Mutating a nanobody against 6-carboxy-5,6,7,8-tetrahydropterin synthase

A mostly helical patch on bacterial 6-carboxy-5,6,7,8-tetrahydropterin synthase poses a mixed chemical problem. Acidic and basic side chains lie among aromatic rings, so a binder must cover nonpolar surface without burying charges that lack partners.

Target sequence: MWIISKEFRFDAAHKLPHHDGKCQRLHGHSFVGKVSIKSDSLKSEGSQVGMVLDYGIIKKYLEPMRDRYLDHHYLNESTGLENPTSEELARWIFNYLKQDGLEGLYSVEIQETCTSSCIYFGEDEA

Starting nanobody: EVQLVESGGGLVQPGGSLRLSCAASGFTLDLYAMAWFRQAPGKEREGVSGIKDYIEKTYYADSVKGRFTISSDNAKNTVYLQMNSLRPEDTAVYYCARDKTYPPNVLSPENYDYWGKGTLVTVSS

The two are predicted to dock like this:
């Protein structure tokens, strides 16, 4: 079994309206995200032979989404999330990439400026 | 300013072909879902075909699969719809559109907020 990951960064602003501290007001962060792809096998032929998935393919899914919705955006508006915590953002990004059909998508991790992070693995399906 | 300009419509016999073009300005195609819609007289606007060029994915309504092909040319900032084996029921005004926001239902018109003026296609027996 293999897991590969691609890190990405964006600078964005958000409000957390239900927070009882500073985050209730508009504020910005430099976010670090990580997309992970899982496979039990490697590609057996073609340009991706010996890989789980070419990192360039992951980049094609990530960069348009990051540029259009995340980087230099006000997340409450650009994503439509009322309360864009790290958890909600991780889920939003996961669901976006899943709907675009990113092969083998396993998890999305979001870090704000602290040492804490949130990882979303999606919802189980039978 | 975002603008979409369709061209290539006209009168064609059943079984004929037409190629529609949608010239885009004010944005680059490769960040957006783009789609063709059509509206026949007395009918609702319906999705025909869509493209997410950034991940090389195309979408087609069942009624046009195998007959229509959507493509894009990023250098010309233009989306195309090649329509082959045209039928009288394909008669409609065809509109080019750019998606509103994520997540797009590629063939649903409510997910689009920029529209061209349309180009008329008439398939006459």
């Amino acid at each position: 079994m293999w897991i590969i990951s691609k890190e990405f960064r964006f600078d964005a602003a958000h409000k957390l309206p239900h927070h009882d501290g500073k985050c209730q007001r508009l504020h910005g962060h430099s976010f670090v995200g990580k997309v992970s792809i899982k496979s039990d096998s490697l590609k057996s032929e073609g340009s991706q032979v010996g890989m789980v998935l070419d990192y360039g393919i992951i980049k094609k899914y990530l960069e348009p989404m990051r540029d259009r919705y995340l980087d230099h955006h006000y997340l409450n508006e650009s994503t439509g999330l009322e309360n864009p915590t790290s958890e909600e953002l991780a889920r939003w990004i996961f669901n976006y990439l899943k709907q675009d059909g990113l092969e083998g998508l396993y998890s999305v991790e979001i870090q704000e400026t602290c040492t804490s992070s949130c990882i979303y693995f999606g919802e189980d399906e039978a | 300013e975002v603008q979409l300009v369709e061209s290539g419509g006209g009168l064609v016999q059943p079984g004929g072909s037409l190629r529609l073009s949608c010239a885009a300005s004010g944005f680059t195609l490769d960040l957006y879902a783009m789609a063709w819609f059509r509206q026949a007289p007395g009918k609702e606007r319906e999705g025909v075909s869509g493209i997410k060029d950034y991940i090389e994915k195309t979408y087609y309504a069942d009624s046009v699969k195998g007959r229509f092909t959507i493509s894009s040319d990023n250098a010309k900032n233009t989306v195309y719809l090649q329509m082959n084996s045209l039928r009288p029921e394909d008669t409609a005004v065809y509109y080019c559109a750019r998606d509103k926001t994520y997540p797009p239902n590629v063939l649903s018109p409510e997910n689009y907020d920029y529209w061209g003026k349309g180009t008329l296609v008439t398939v006459s027996s």

Numbering is sequential along each chain rather than by an antibody scheme. All structures and binding outcomes here are computed, and none has been measured. Each trial mutates the current lead, initially the starting nanobody, and is compared with it.

The first trial is Y32→L/K100→D/Y102→L. In CDR1, Y32 rests against target R68. In CDR3, the backbones of K100 and Y102 hydrogen-bond to target R68 and Y69 respectively, and the Y102 ring meets target W92, Y96 and Q99. The change is predicted to destabilize the complex severely. No reliable pose emerges, and the lost rings and reversed charge are all possible causes.

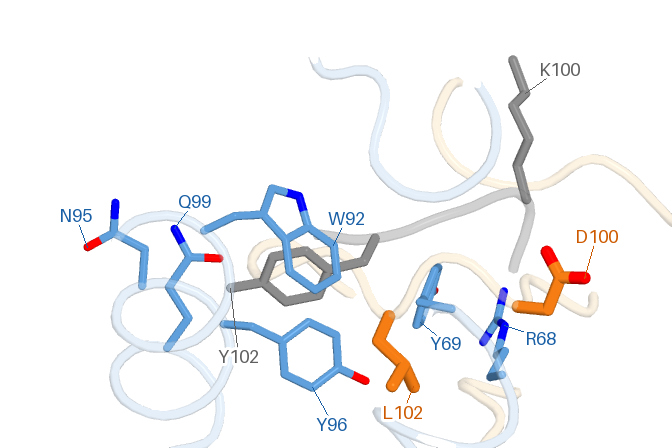
Y102→L and K100→D on the earlier pose near target R68, Y69, W92 and Y96, with old side chains gray, new ones orange and target residues blue. These views use one predicted model apiece and draw its polar contacts as dashes; only those that persist from model to model count as bonds in the text.

T101→G/Y102→G strips that same ring along with its neighbor T101, which only grazes target R68, Y69 and S78. The variant is predicted to bind more tightly and becomes the current lead. G102 gives up the ring's packing but keeps the bond to target Y69, which needs no side chain. Paired glycines may let the loop settle with less strain.

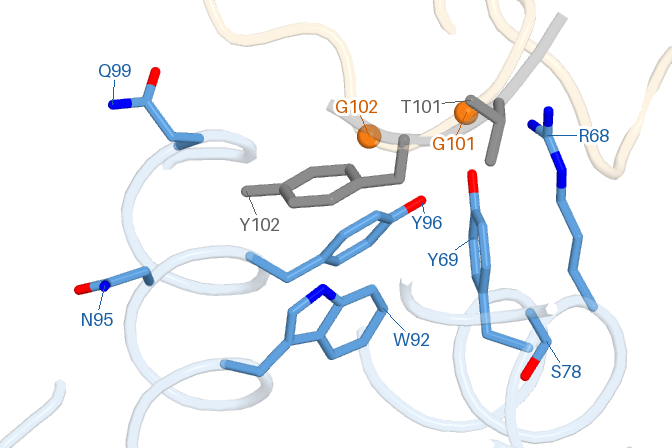
T101→G and Y102→G near target R68, Y69, W92 and Y96.

Next comes L31→F/Y54→L/D99→V. L31 touches target P64 and bonds through its backbone to target R68. Y54, in CDR2, lies against target P64 and hydrogen-bonds to target D100, while binder D99 forms a salt bridge with target R68. Binding is predicted to weaken sharply, with no dependable pose. Leucine and valine cannot supply those polar side-chain bonds, which may explain the loss.

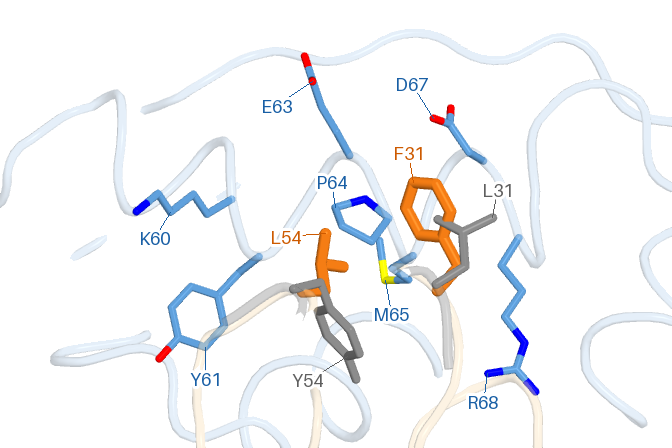
Y54→L and L31→F on the earlier pose near target Y61, P64 and R68.

K52→S/K100→W replaces a lysine paired with target D100 and another that now just brushes target R68. This is expected to hurt badly, and the model cannot place the nanobody with confidence. Serine is too short and uncharged to keep the salt bridge, though the bulky tryptophan could also be responsible.

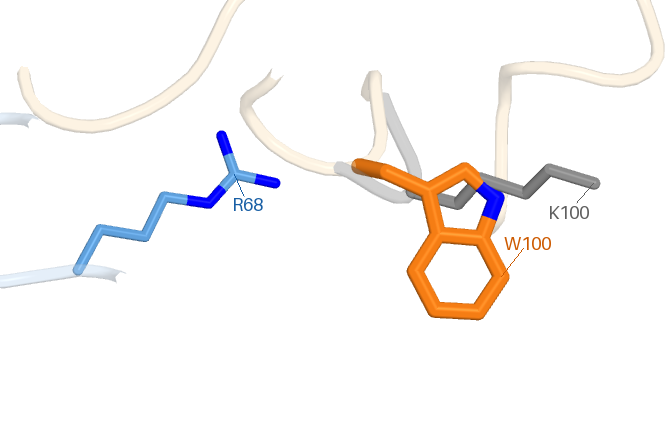
K100→W on the earlier pose beside target R68.

A33→V/I55→Y enlarges A33, which hardly reaches target R68, and I55, which sits against target Y61 and D100. The variant is predicted to bind far more weakly. Its placement is uncertain, but either site may lack room for a bigger side chain.

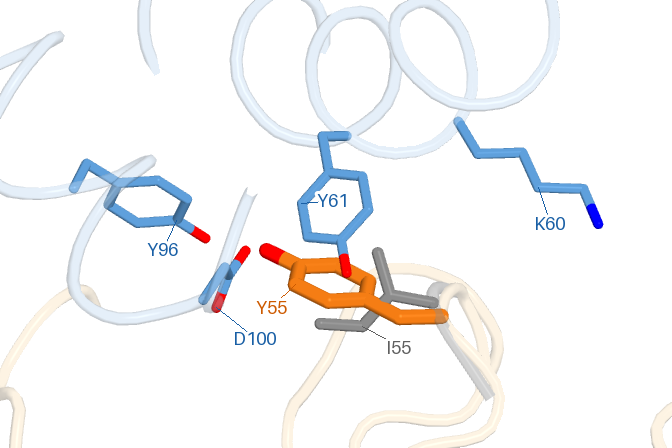
I55→Y on the earlier pose near target K60, Y61, Y96 and D100.

L31→I/D99→Q reshapes the leucine on target P64 and neutralizes the aspartate paired with target R68. The pair is predicted to destabilize the complex greatly, leaving no trustworthy pose. Glutamine can hydrogen-bond but cannot balance arginine's charge, and isoleucine's branching near the backbone may add to the cost.

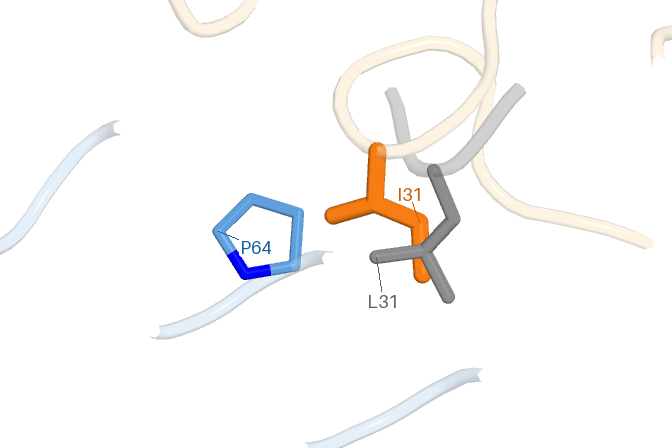
L31→I beside target P64.

Y32→Q/K52→Y/P104→R alters the ring on target R68, the lysine paired with target D100, and a CDR3 proline that skims target Q99. Predicted binding is much weaker, and no convincing pose is found. Losing contacts to both charged target residues is a plausible cause.

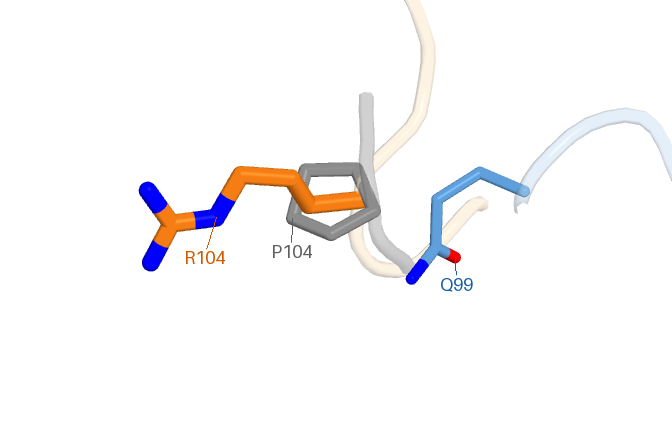
P104→R on the earlier pose beside target Q99.

K100→L/P104→R changes residues that only lightly touch target R68 and Q99. The variant is predicted to bind more weakly. L100 gains a backbone hydrogen bond to target R68 while binder L31 loses its own, and R104 still only skims target Q99. The trade may simply be a poor one. Because a pose survives with R104, the preceding collapse probably involved position 32 or 52.

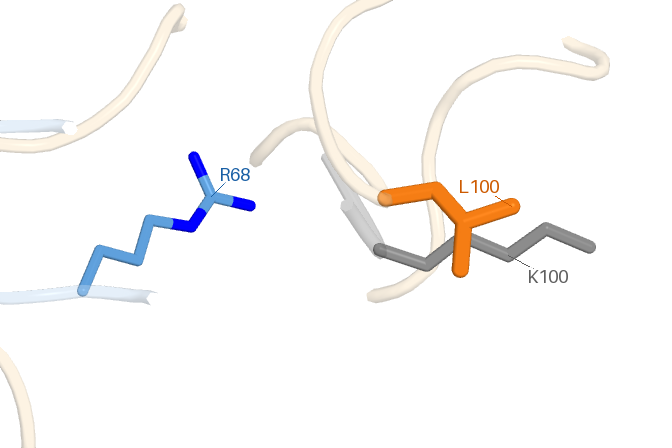
K100→L beside target R68.

Y32→D/P104→L puts an acid in place of the ring on target R68 and a leucine in place of the proline near target Q99. The combination is expected to hurt severely, and the pose becomes unreliable. Aspartate might seem a natural partner for arginine, but it lacks tyrosine's broad face and could repel binder D99, which already pairs with that arginine.

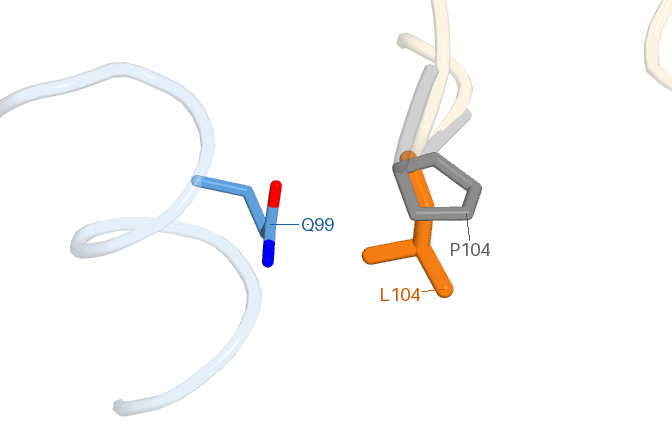
P104→L on the earlier pose beside target Q99.

Y54→N/I55→T/K57→Q rewrites part of CDR2. Y54 and I55 cover target P64, Y61 and D100, and K57 hydrogen-bonds to the backbone of target D100. This is predicted to weaken binding greatly, with no credible pose. Shorter polar residues probably cannot cover the same surface, though the mutations cannot be judged separately.

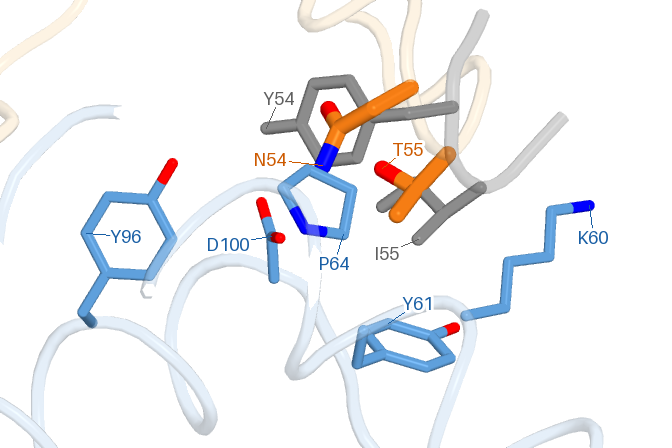
Y54→N and I55→T near target Y61, P64 and D100.

L31→Y/P104→L changes the leucine on target P64 and the proline at the edge of target Q99. Together they are predicted to stabilize the complex, and both enter the current lead. Y31 keeps the backbone bond to target R68 and now lies against that residue as well as P64. L104 gains a backbone hydrogen bond to target Q99, perhaps because removing proline frees the main chain. Either mutation could account for the gain, and tolerance of L104 here casts suspicion on the earlier Y32→D.

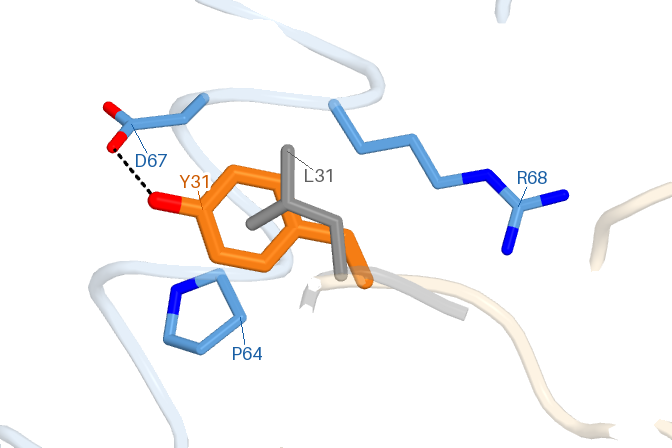
L31→Y near target P64, D67 and R68.

Y31→F/Y32→H/G101→S changes both tyrosines on target R68 and the glycine lightly touching target R68 and Y69. The variant is predicted to bind much more weakly and has no well-defined pose. Both CDR1 positions remain aromatic, so ring size or the hydroxyls may matter, although serine could also restrict CDR3.

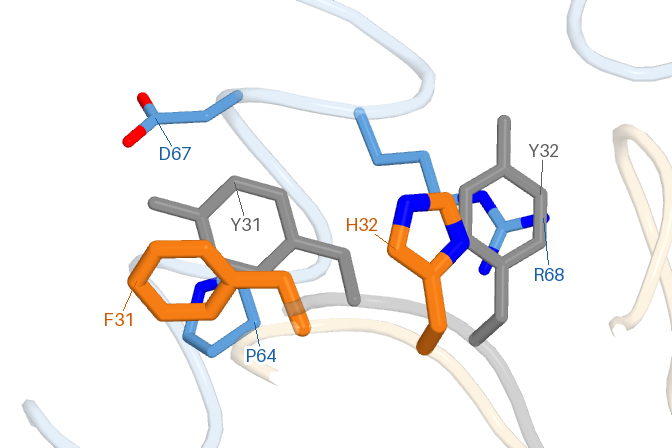
Y31→F and Y32→H near target P64, D67 and R68.

K52→T/E56→L removes the CDR2 charges that pair with target D100 and K60, respectively. A large destabilization of the complex is predicted, again without a dependable pose. The likely reason is that those target charges lose their salt-bridge partners.

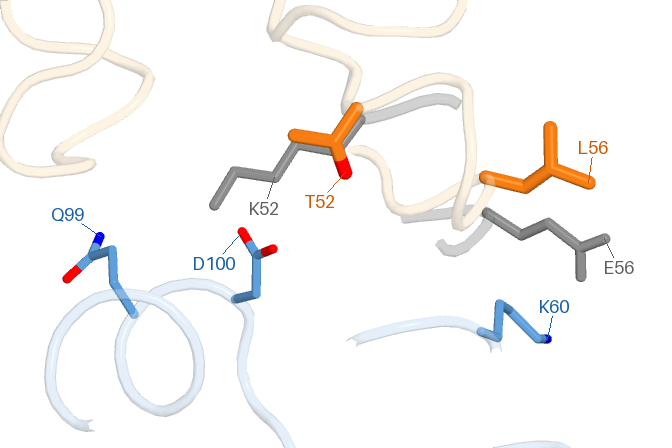
K52→T and E56→L on the earlier pose near target K60, Q99 and D100.

G102→F/S108→E/N111→D adds a ring to the glycine bonded to target Y69 and makes acids of CDR3 residues with no lasting target contact. The set is predicted to strengthen binding and becomes the current lead. F102 keeps the backbone bond and nestles against target W92, N95, Y96 and Q99, while binder P103 loses its contact with W92 and Y96. A ring may fit better here now that G101 and L104 are nearby. E108 and D111 make no persistent contact, but an indirect contribution remains possible.

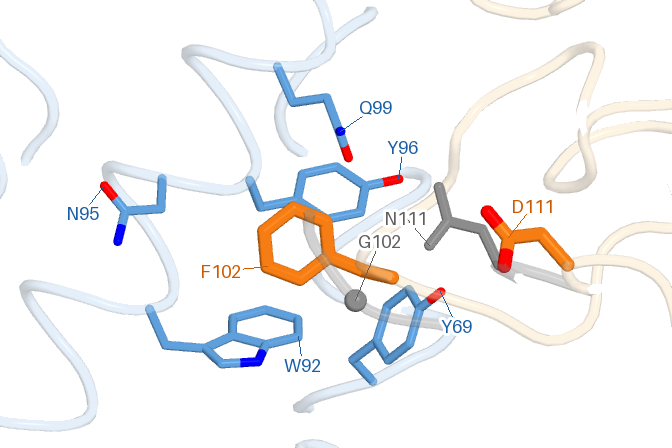
G102→F and N111→D, with target Y69, W92, N95, Y96 and Q99.

K57→N/G101→S/F102→V alters the lysine bonded to the backbone of target D100, the glycine near target R68 and Y69, and the newly added ring. This is expected to hurt. N57 loses steady contact, and S101 touches as lightly as glycine did. V102 leaves target Y69, W92 and N95 and lies against Y96, Q99 and D100. It forms a backbone bond to target Q99 as L104 loses its own, and binder I55 shifts from target D100 to K60. The shorter side chains probably cannot hold the previous arrangement.

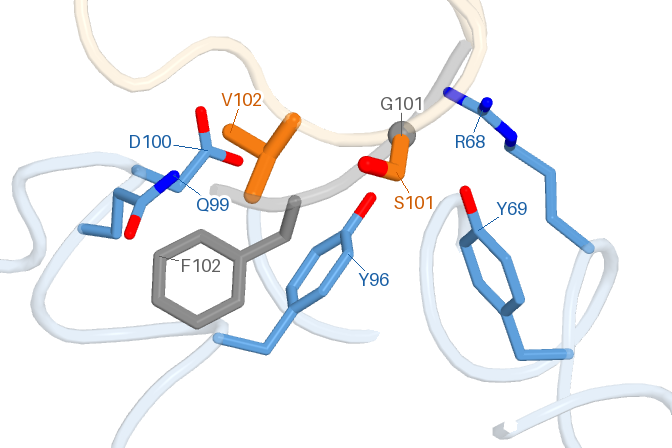
F102→V and G101→S near target R68, Y69, Y96, Q99 and D100, with the old binder laid onto the new pose.

Y32→I/L104→F replaces the ring on target R68 and the leucine whose backbone bonds to target Q99. The variant is predicted to bind more weakly. F104 keeps that bond, but I32 scarcely reaches the arginine. Binder F102 gains packing against target Y69, while Y31 loses a hydrogen bond it makes to target D67 in the current lead, and Y54 loses packing against target D100. Removing the ring at 32 may loosen these neighboring contacts.

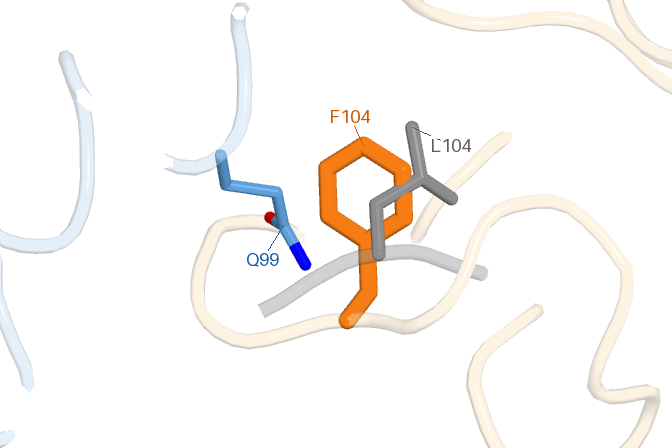
L104→F beside target Q99.

The best design overall carries L31→Y/T101→G/Y102→F/P104→L/S108→E/N111→D. It is predicted to bind far more tightly than the start, with moderate confidence in the modelled interface.

Final nanobody: EVQLVESGGGLVQPGGSLRLSCAASGFTLDYYAMAWFRQAPGKEREGVSGIKDYIEKTYYADSVKGRFTISSDNAKNTVYLQMNSLRPEDTAVYYCARDKGFPLNVLEPEDYDYWGKGTLVTVSS

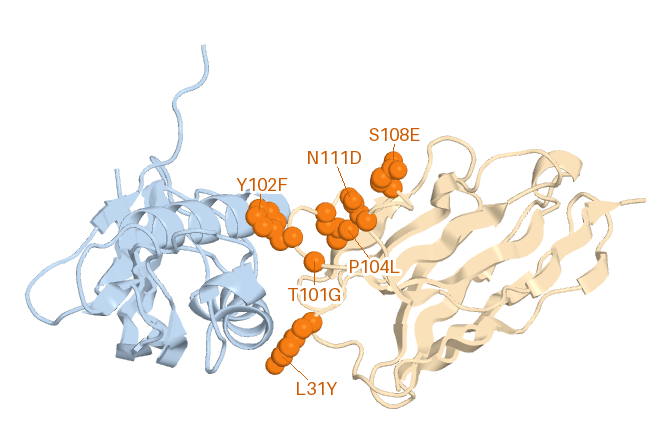
The final complex, with the target pale blue, the binder pale orange and side chains that differ from the start as orange spheres.

For this target, the predictions favor surrounding its R68 with binder D99 for charge, Y32 for a flat packing surface and the backbone of Y31, whose side chain also reaches target P64 and D67. Target D100 is served by binder K52, the Y54 hydroxyl and K57, while I55 covers target Y61 and E56 pairs with target K60. In CDR3, the favored arrangement is a flexible G101, an F102 ring against target W92 and Y96, and backbone bonds from F102 and L104 to target Y69 and Q99.

The predictions argue against removing the salt-bridging charges, replacing Y32 or shrinking the CDR2 side chains that cover the target. Since every trial changes several residues, these preferences are inferences from combinations.